Nanobody design against a Bacteroidota ATPase

Target sequence, possibly a single domain of the ATPase: MIRSTPLALYNFLTTATGLSQWFAEDVDNEENTFYFTWGKQTDIAEMISTEDDDFIRYRWDYQDEDEYFEFRIEKGDITDDTVLFITDIVDEGDVESQKQLWDAQIKSLSKRIGAA

Starting nanobody (VHH): QVQLVESGGGSVQAGGSLRLSCAASGSTSSIVEMGWYRQAPGKQRELVAAIHSSGSIKYADFVKGRFTISRDNAKNTVYLQMNSLKPEDTAVYYCKAHALLLGEVIFLIIYWGQGTQVTVSS

In silico complex, binder last:
Amino acid sequence: MIRSTPLALYNFLTTATGLSQWFAEDVDNEENTFYFTWGKQTDIAEMISTEDDDFIRYRWDYQDEDEYFEFRIEKGDITDDTVLFITDIVDEGDVESQKQLWDAQIKSLSKRIGAA
Amino acid sequence: QVQLVESGGGSVQAGGSLRLSCAASGSTSSIVEMGWYRQAPGKQRELVAAIHSSGSIKYADFVKGRFTISRDNAKNTVYLQMNSLKPEDTAVYYCKAHALLLGEVIFLIIYWGQGTQVTVSS
């Protein structure tokens, strides 16, 4: 559960400035091409956005066209809480390492949003 | 874990038919999609057909009604009936499954079969 507006969360998920606060150490972009840097390594992903704010997908440059990671933003029907769903498509051998990475990134996102 | 075992490949003459089978075992209740991909020599692996647990089916454009994907829920088995085979259908055919792992992050875990050779002679 995230205490933020959908628009504020959307900006953390879709902009180089927003992503650099939690997802990677440094982020830059040219239109829909995003460059994520950790230490000396830079990884490249394409943002595959839809027409609305419901979900955002990114695809690493090494992935097949049916692979991606996805953020989906929903609002609670009864409460005004914003809910973030994360879906990641991974090979079976990578599951545990990806869980650990996401755990750290989600903790960082929660702290950044809570501090705001 | 999920294991996929393919069968049914072989050699046929153009115009012939083959039926491929992919049996899933292990944590099969977590499977949300199964399908068939193929890779011809010198080409990238490409989708042939997929069936989602909802019943939705996708076919690649080149199938043109010649192939039919189906599922036997009782056996956790997916079939690819291939009719009117052409030499350009010659490839290794792979079974692929997406399995759901629920948690704070939702993972779709990819499993592949070993592949089965299909050879179509002119």
């Amino acid at each position: 559960m995230i205490r933020s507006t959908p628009l504020a969360l959307y900006n953390f998920l879709t902009t180089a400035t927003g992503l650099s606060q939690w997802f990677a150490e440094d982020v830059d972009n040219e239109e829909n091409t995003f460059y994520f840097t950790w230490g000396k390594q830079t990884d490249i992903a394409e943002m595959i956005s839809t027409e609305d704010d419901d979900f955002i997908r990114y695809r690493w440059d090494y992935q097949d066209e049916d692979e991606y990671f996805e953020f989906r933003i929903e609002k609670g029907d009864i409460t005004d809480d914003t809910v973030l769903f994360i879906t990641d498509i991974v090979d079976e051998g990578d599951v545990e390492s990806q869980k650990q990475l996401w755990d750290a990134q989600i903790k960082s996102l929660s702290k950044r949003i809570g501090a705001a | 874990q999920v294991q996929l075992v393919e069968s049914g490949g072989g050699s046929v003459q153009a115009g012939g038919s083959l039926r491929l089978s992919c049996a899933a075992s292990g944590s099969t209740s977590s499977i949300v999609e199964m399908g068939w991909y193929r890779q011809a020599p010198g080409k990238q692996r490409e989708l042939v057909a997929a069936i989602h647990s909802s019943g939705s089916i996708k076919y690649a454009d080149f199938v043109k009604g010649r192939f039919t994907i189906s599922r036997d829920n009782a056996k956790n088995t997916v079939y690819l009936q291939m009719n009117s085979l052409k030499p350009e259908d010659t490839a290794v055919y792979y079974c692929k499954a997406h399995a759901l792992l629920l948690g704070e992050v939702i993972f779709l875990i990819i499993y592949w079969g070993q592949g089965t050779q299909v050879t179509v002679s002119s």

Residues are numbered sequentially along each chain, not by an antibody scheme. All structures and binding outcomes here are computational predictions, and none has been measured.

The site on the target comprises an acidic loop (D64 to E67), a strand (I86 to D91) and a helical stretch that includes V95, Q98, K99 and W102. The starting nanobody meets it mainly through CDR3, where I106, L108 and I110 form backbone hydrogen bonds with the target strand. The binder's V105 and F107 lie between strand and helix, while its Y37 and K96 reach the acidic loop. Each mutant is compared with the reference, the best design up to that point, which is initially the starting nanobody. Replacements always refer to the binder.

1. K96H, in CDR3, is predicted to weaken binding. In the reference, the lysine forms a salt bridge with target D66, whereas the mutant cannot be placed on the target with confidence. Histidine is shorter and mostly uncharged at neutral pH, so it is probably a poor substitute beside an acidic loop. The reference keeps K96.

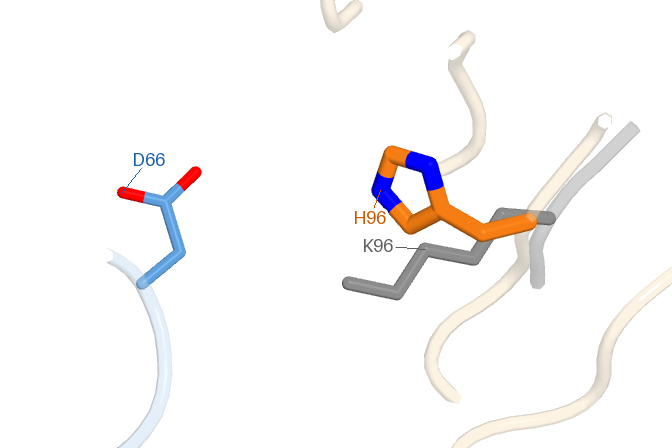
K96H near target D66, with the old side chain in gray, the new one in orange and target residues in blue. Here and below, any dashes link polar atoms that lie close in one sampled model; the discussion ignores those that don't recur across predictions.

2. L101E, in CDR3, comes out ahead in the prediction. The leucine only grazes V95 and K99 on the target helix, while the glutamate forms a salt bridge with K99. The gain likely comes from trading a marginal hydrophobic contact for a complementary charge. Although the site is largely acidic, this spot offers a positive partner. The mutant becomes the reference.

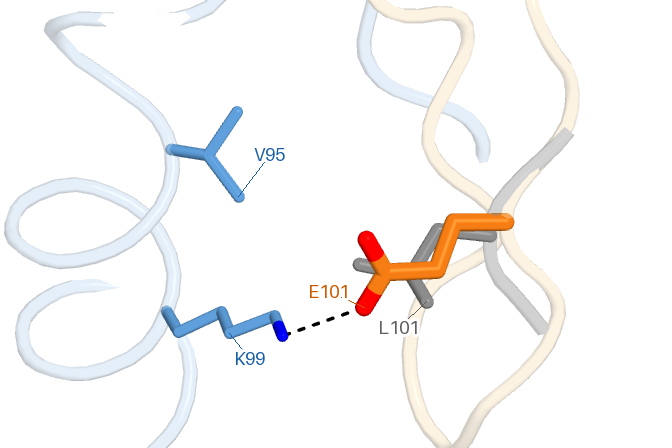
L101E with target V95 and K99.

3. I106K, in CDR3, leaves predicted binding about the same. Lysine, like isoleucine, makes backbone hydrogen bonds with target I86 and D88 and rests against T87. The position seems to contribute mainly through its backbone, which would explain why such different side chains serve equally well. The replacement is not carried forward.

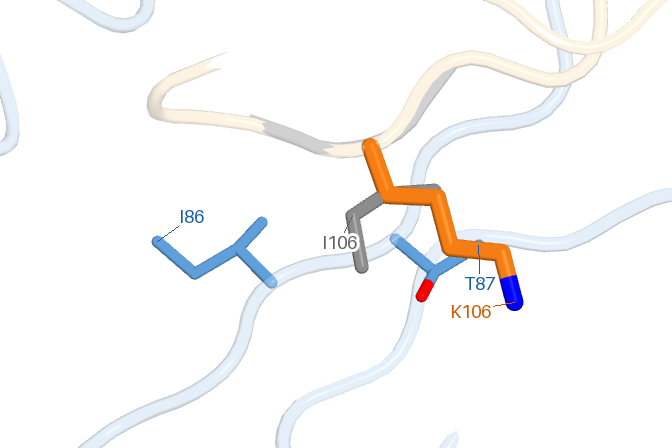
I106K with target I86 and T87.

4. The CDR3 mutant I106M, F107N, L108I is predicted to bind far worse. In the reference, positions 106 and 108 pair with the target strand, and F107 nestles among target D88, V90, Q98, K99 and W102. The mutant has no reliable modelled pose. Putting a small polar asparagine in place of the ring is a plausible cause, but its effect cannot be separated from those of its neighbours. All three replacements are dropped.

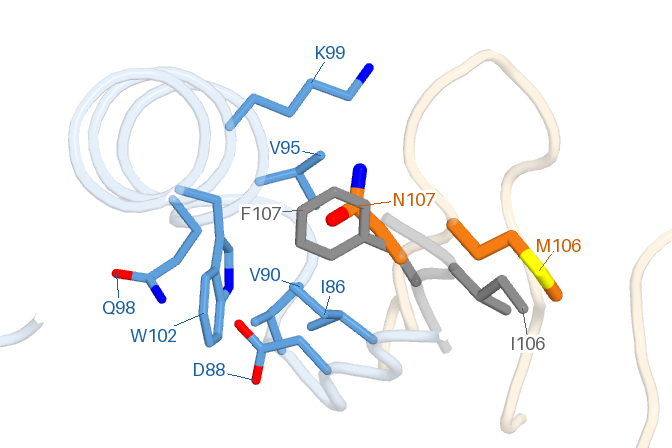
I106M and F107N, laid onto the reference pose, with target residues including I86, V90 and W102.

5. K96F, in CDR3, falls far behind in the prediction. The lysine in the current reference forms salt bridges with target D66 and E67, and with phenylalanine the binder's placement becomes uncertain. A hydrophobic ring offers these carboxylates no countercharge, which supports the idea that the charge at 96 matters. The reference is unchanged.

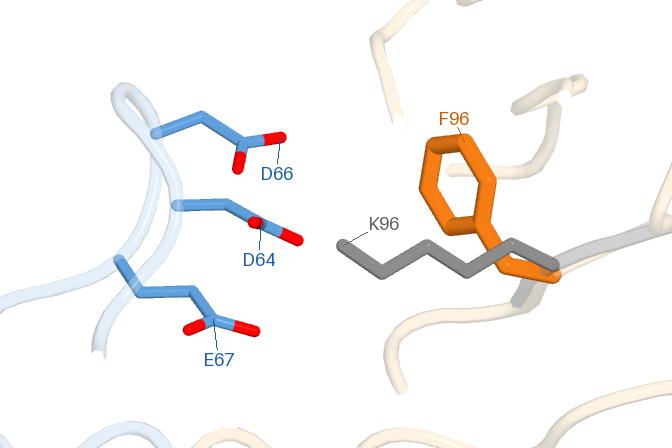
K96F with target D64, D66 and E67.

6. F107R, in CDR3, is predicted to weaken binding greatly. The phenylalanine sits between target V90 and W102, also touching D88, Q98 and K99, but the arginine mutant yields no trustworthy pose. Arginine is large and might seem a match for D88, yet this hollow apparently prefers a nonpolar ring. Nearby target K99 may also disfavor another positive charge. F107 stays.

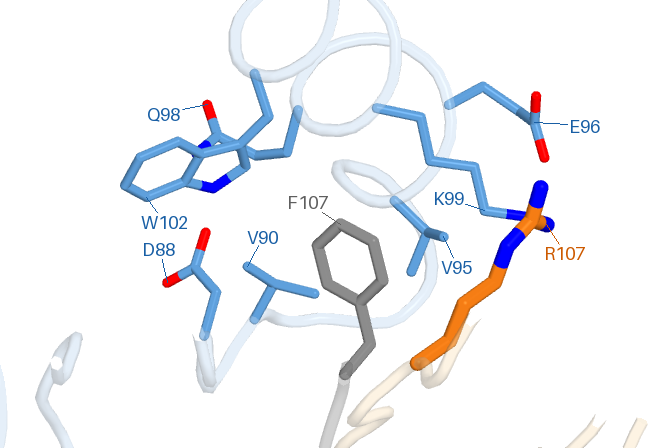
F107R, laid onto the reference pose, with target residues including D88, V90, K99 and W102.

7. Together, K96R, V105T and F107M in CDR3 come out far behind in the prediction. In the reference, K96 pairs with target D66 and E67, V105 leans on target I86 and W102, and F107 fills the adjacent hollow. No dependable arrangement emerges for the mutant. Each replacement looks mild, but threonine adds a hydroxyl at a hydrophobic contact, methionine gives up the flat ring, and arginine changes the shape of the charged group. Which matters most is unresolved, and none is kept.

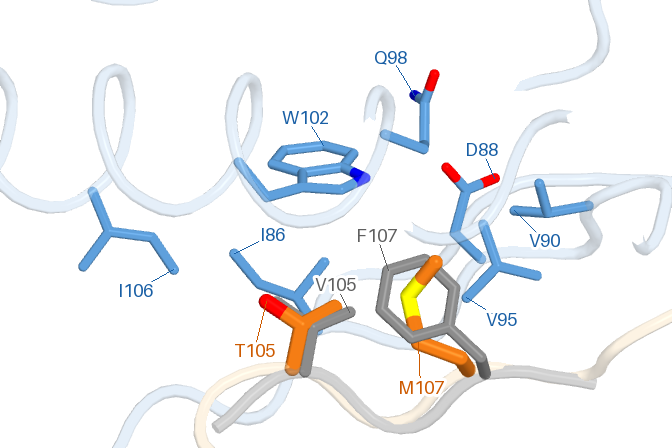
F107M and V105T with target residues including I86, V90 and W102.

8. H98F, in CDR3, is predicted to strengthen binding. The histidine makes only glancing contact with target D66, whereas the phenylalanine lies against both D66 and I89, linking the acidic loop to the strand. Binder K96 also gains a salt bridge with target D64. The larger, less polar ring probably covers I89 better and may help seat the loop against the lysine. This mutant is the new reference.

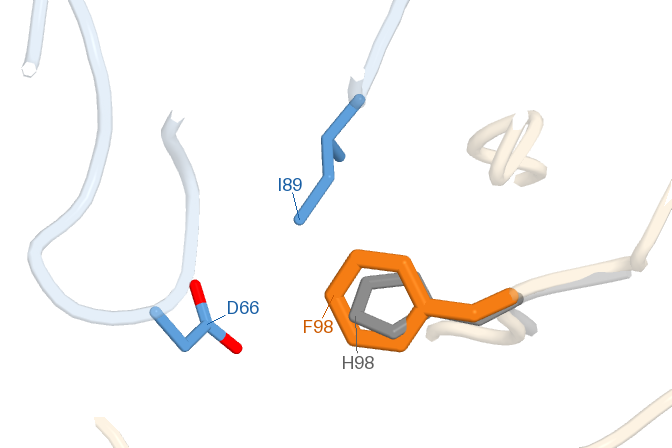
H98F with target D66 and I89.

9. With E33Y in CDR1 and H52F and S54D in CDR2, the nanobody is predicted to bind better. E33 places a negative charge close to target D66, while Y33 hydrogen-bonds to that aspartate and rests against it. Positions 52 and 54 have no consistent target contact before or after. Elsewhere, binder K58 gains a salt bridge with target E65, and binder I110 gains contact with target D91. Turning a repulsion into a hydrogen bond is the most direct explanation, though E33Y is not tested alone. All three replacements enter the reference.

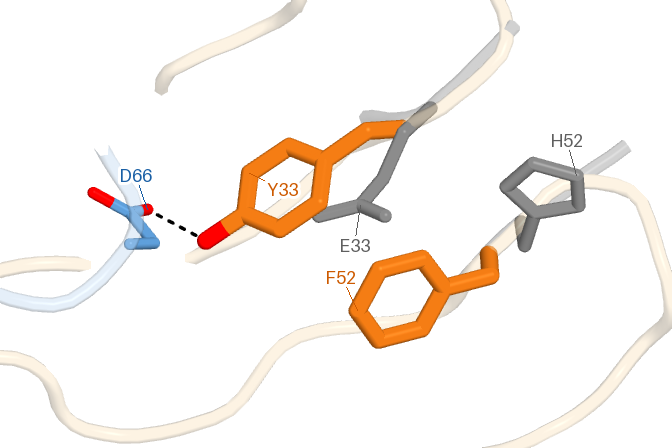
E33Y and H52F, with target D66.

10. K96I, in CDR3, is predicted to bind much worse. By now the lysine forms salt bridges with target D64, D66 and E67. The mutant adopts a different pose, in which the isoleucine merely brushes target L7. As with histidine and phenylalanine, removing the positive charge appears to cost the binder its anchor on the acidic loop. The reference retains the lysine.

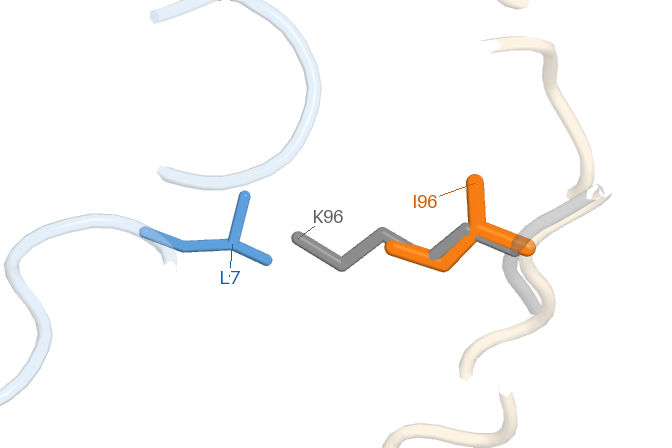
K96I with target L7, the reference binder being laid onto the mutant's pose.

11. The CDR3 combination V105L, F107V, L108N comes out behind in the prediction. L105 keeps the valine's contacts with target I86 and W102 and adds K99. V107 touches only V90, giving up D88, Q98, K99 and W102. N108 preserves the backbone hydrogen bonds to target D88 and V90 and the contact with I89, but loses T87. The strand pairing survives, so the poorly filled hollow at 107 is a likely contributor, although the replacements are not separated. The reference stands.

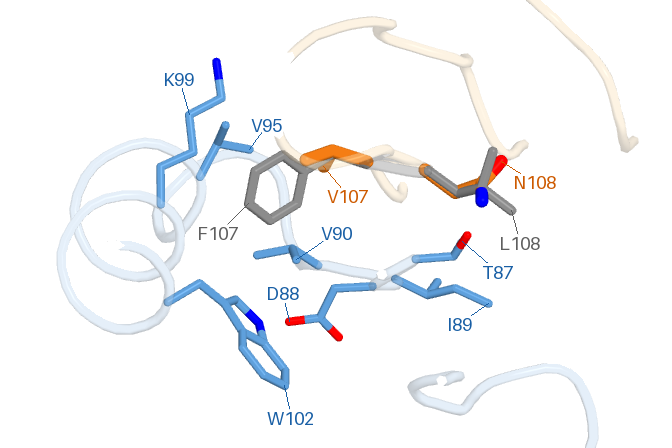
F107V and L108N with target residues including T87, I89, V90 and W102.

12. K96R, E101D and L108F, all in CDR3, are together predicted to weaken binding sharply. Each new residue keeps its predecessor's partners on the target: R96 pairs with D64, D66 and E67, D101 pairs with K99, and F108 retains the backbone bonds and lies against T87 and I89. The losses appear elsewhere, as binder Y33 and F98 no longer fit snugly against target D66 and framework L47 loses contact with target E65. Bulkier residues at 96 or 108 may displace the loop, but the contacts do not fully explain so large a drop. The mutant is set aside.

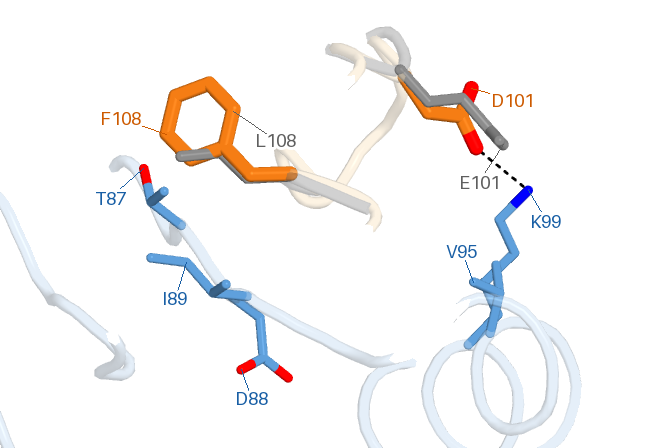
L108F and E101D with target residues including T87, I89 and K99.

13. F107K, in CDR3, ends up far behind in the prediction. The binder shifts to another pose, with the lysine against target V83 and F85 instead of in the phenylalanine's hollow by V90 and W102. Together with F107R, this suggests that a long, positively charged side chain cannot stand in for the ring. The reference is unchanged.

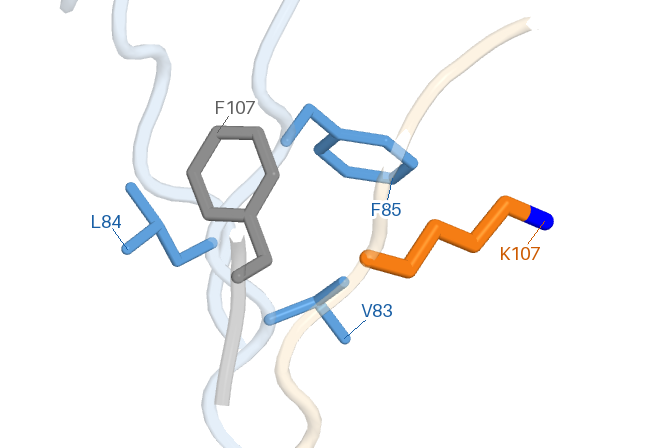
F107K with target V83, L84 and F85, the reference binder being laid onto the mutant's pose.

14. M34T, in CDR1, makes essentially no difference to predicted binding. Neither residue is in sustained contact with the target. This position usually points into the nanobody's core, so the result says little about what the target prefers. M34 is retained.

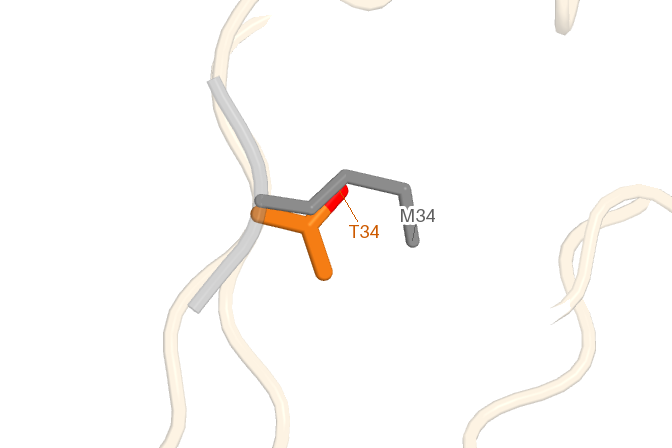
M34T, with no target residue close enough to be drawn.

15. S56T, in CDR2, comes out about level in the prediction. Neither serine nor threonine engages the target consistently, so the added methyl group presumably has nothing to gain or disturb. The reference keeps S56.

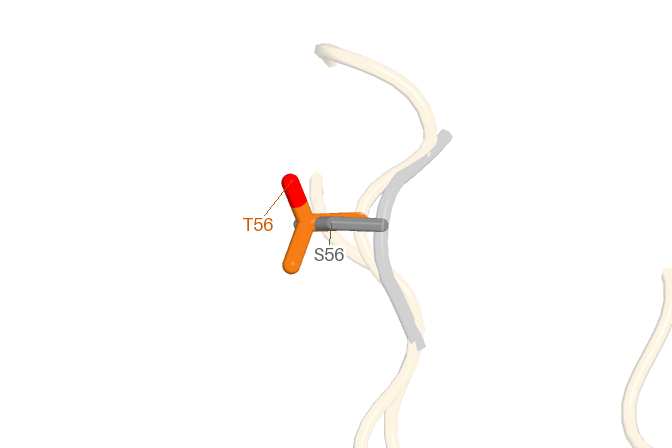
S56T, with no target residue near enough to show.

16. K58S in CDR2, combined with F98G and L108Y in CDR3, is predicted to bind far worse. S58 loses the salt bridge with target E65, and G98 loses the ring's contacts with D66 and I89. Y108 keeps the backbone bonds and touches target I89, but no longer T87. Binder Y33 also loses its hydrogen bond and close fit with target D66, and framework Y37 loses contact with target D64. The grip on the acidic loop seems to loosen broadly, though no single replacement can be blamed. None is carried forward.

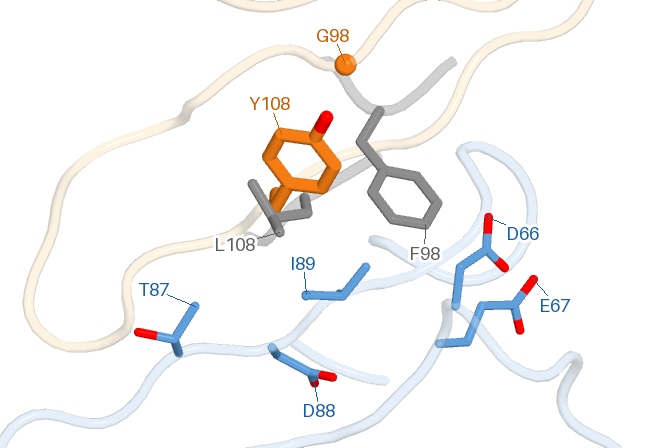
L108Y and F98G with target D66, E67, T87, D88 and I89.

The best design overall is mutant 9, which carries E33Y, H52F, S54D, H98F and L101E. It is predicted to bind far better than the starting nanobody, and its interface is modelled with confidence.

Final sequence: QVQLVESGGGSVQAGGSLRLSCAASGSTSSIVYMGWYRQAPGKQRELVAAIFSDGSIKYADFVKGRFTISRDNAKNTVYLQMNSLKPEDTAVYYCKAFALELGEVIFLIIYWGQGTQVTVSS

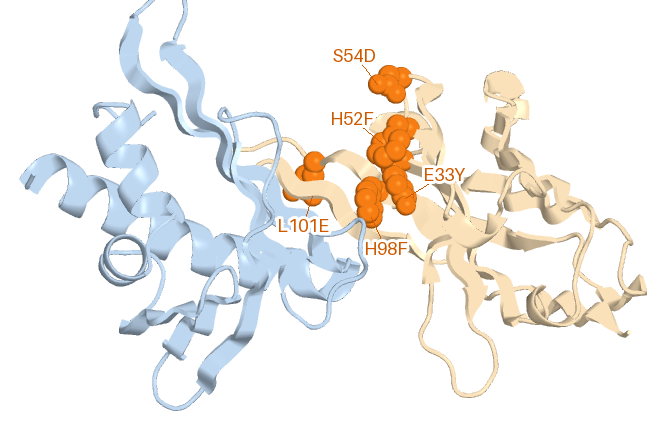
The whole final complex, with the target in pale blue, the binder in pale orange and side chains that differ from the start as orange spheres.

The predictions favor a binder whose CDR3 pairs with the target strand from I86 to V90 through the backbone of positions 106, 108 and 110. Position 106 accepts lysine as well as isoleucine. Leucine remains the supported choice at 108, where alternatives appear only in combinations that fall behind. Between strand and helix, the predictions favor phenylalanine at 107, against target V90 and W102, with a hydrophobic neighbour at 105. A glutamate at 101 complements target K99.

At the acidic loop, the favored arrangement is positive charge backed by aromatic side chains. Binder K96 is central, pairing with target D64, D66 and E67, while K58 meets E65 and framework R45 meets D64. Binder Y33 and Y37 hydrogen-bond to D66, and F98 spans D66 and I89.

The predictions argue most clearly against an uncharged residue at 96 or a positive one at 107. Less directly, they disfavor small side chains at 98 and 107 and an acidic residue facing target D66. Even replacements that preserve charge or hydrophobicity can be costly in combination, so the fit of the neighbouring residues deserves as much attention as the contacts of those replaced.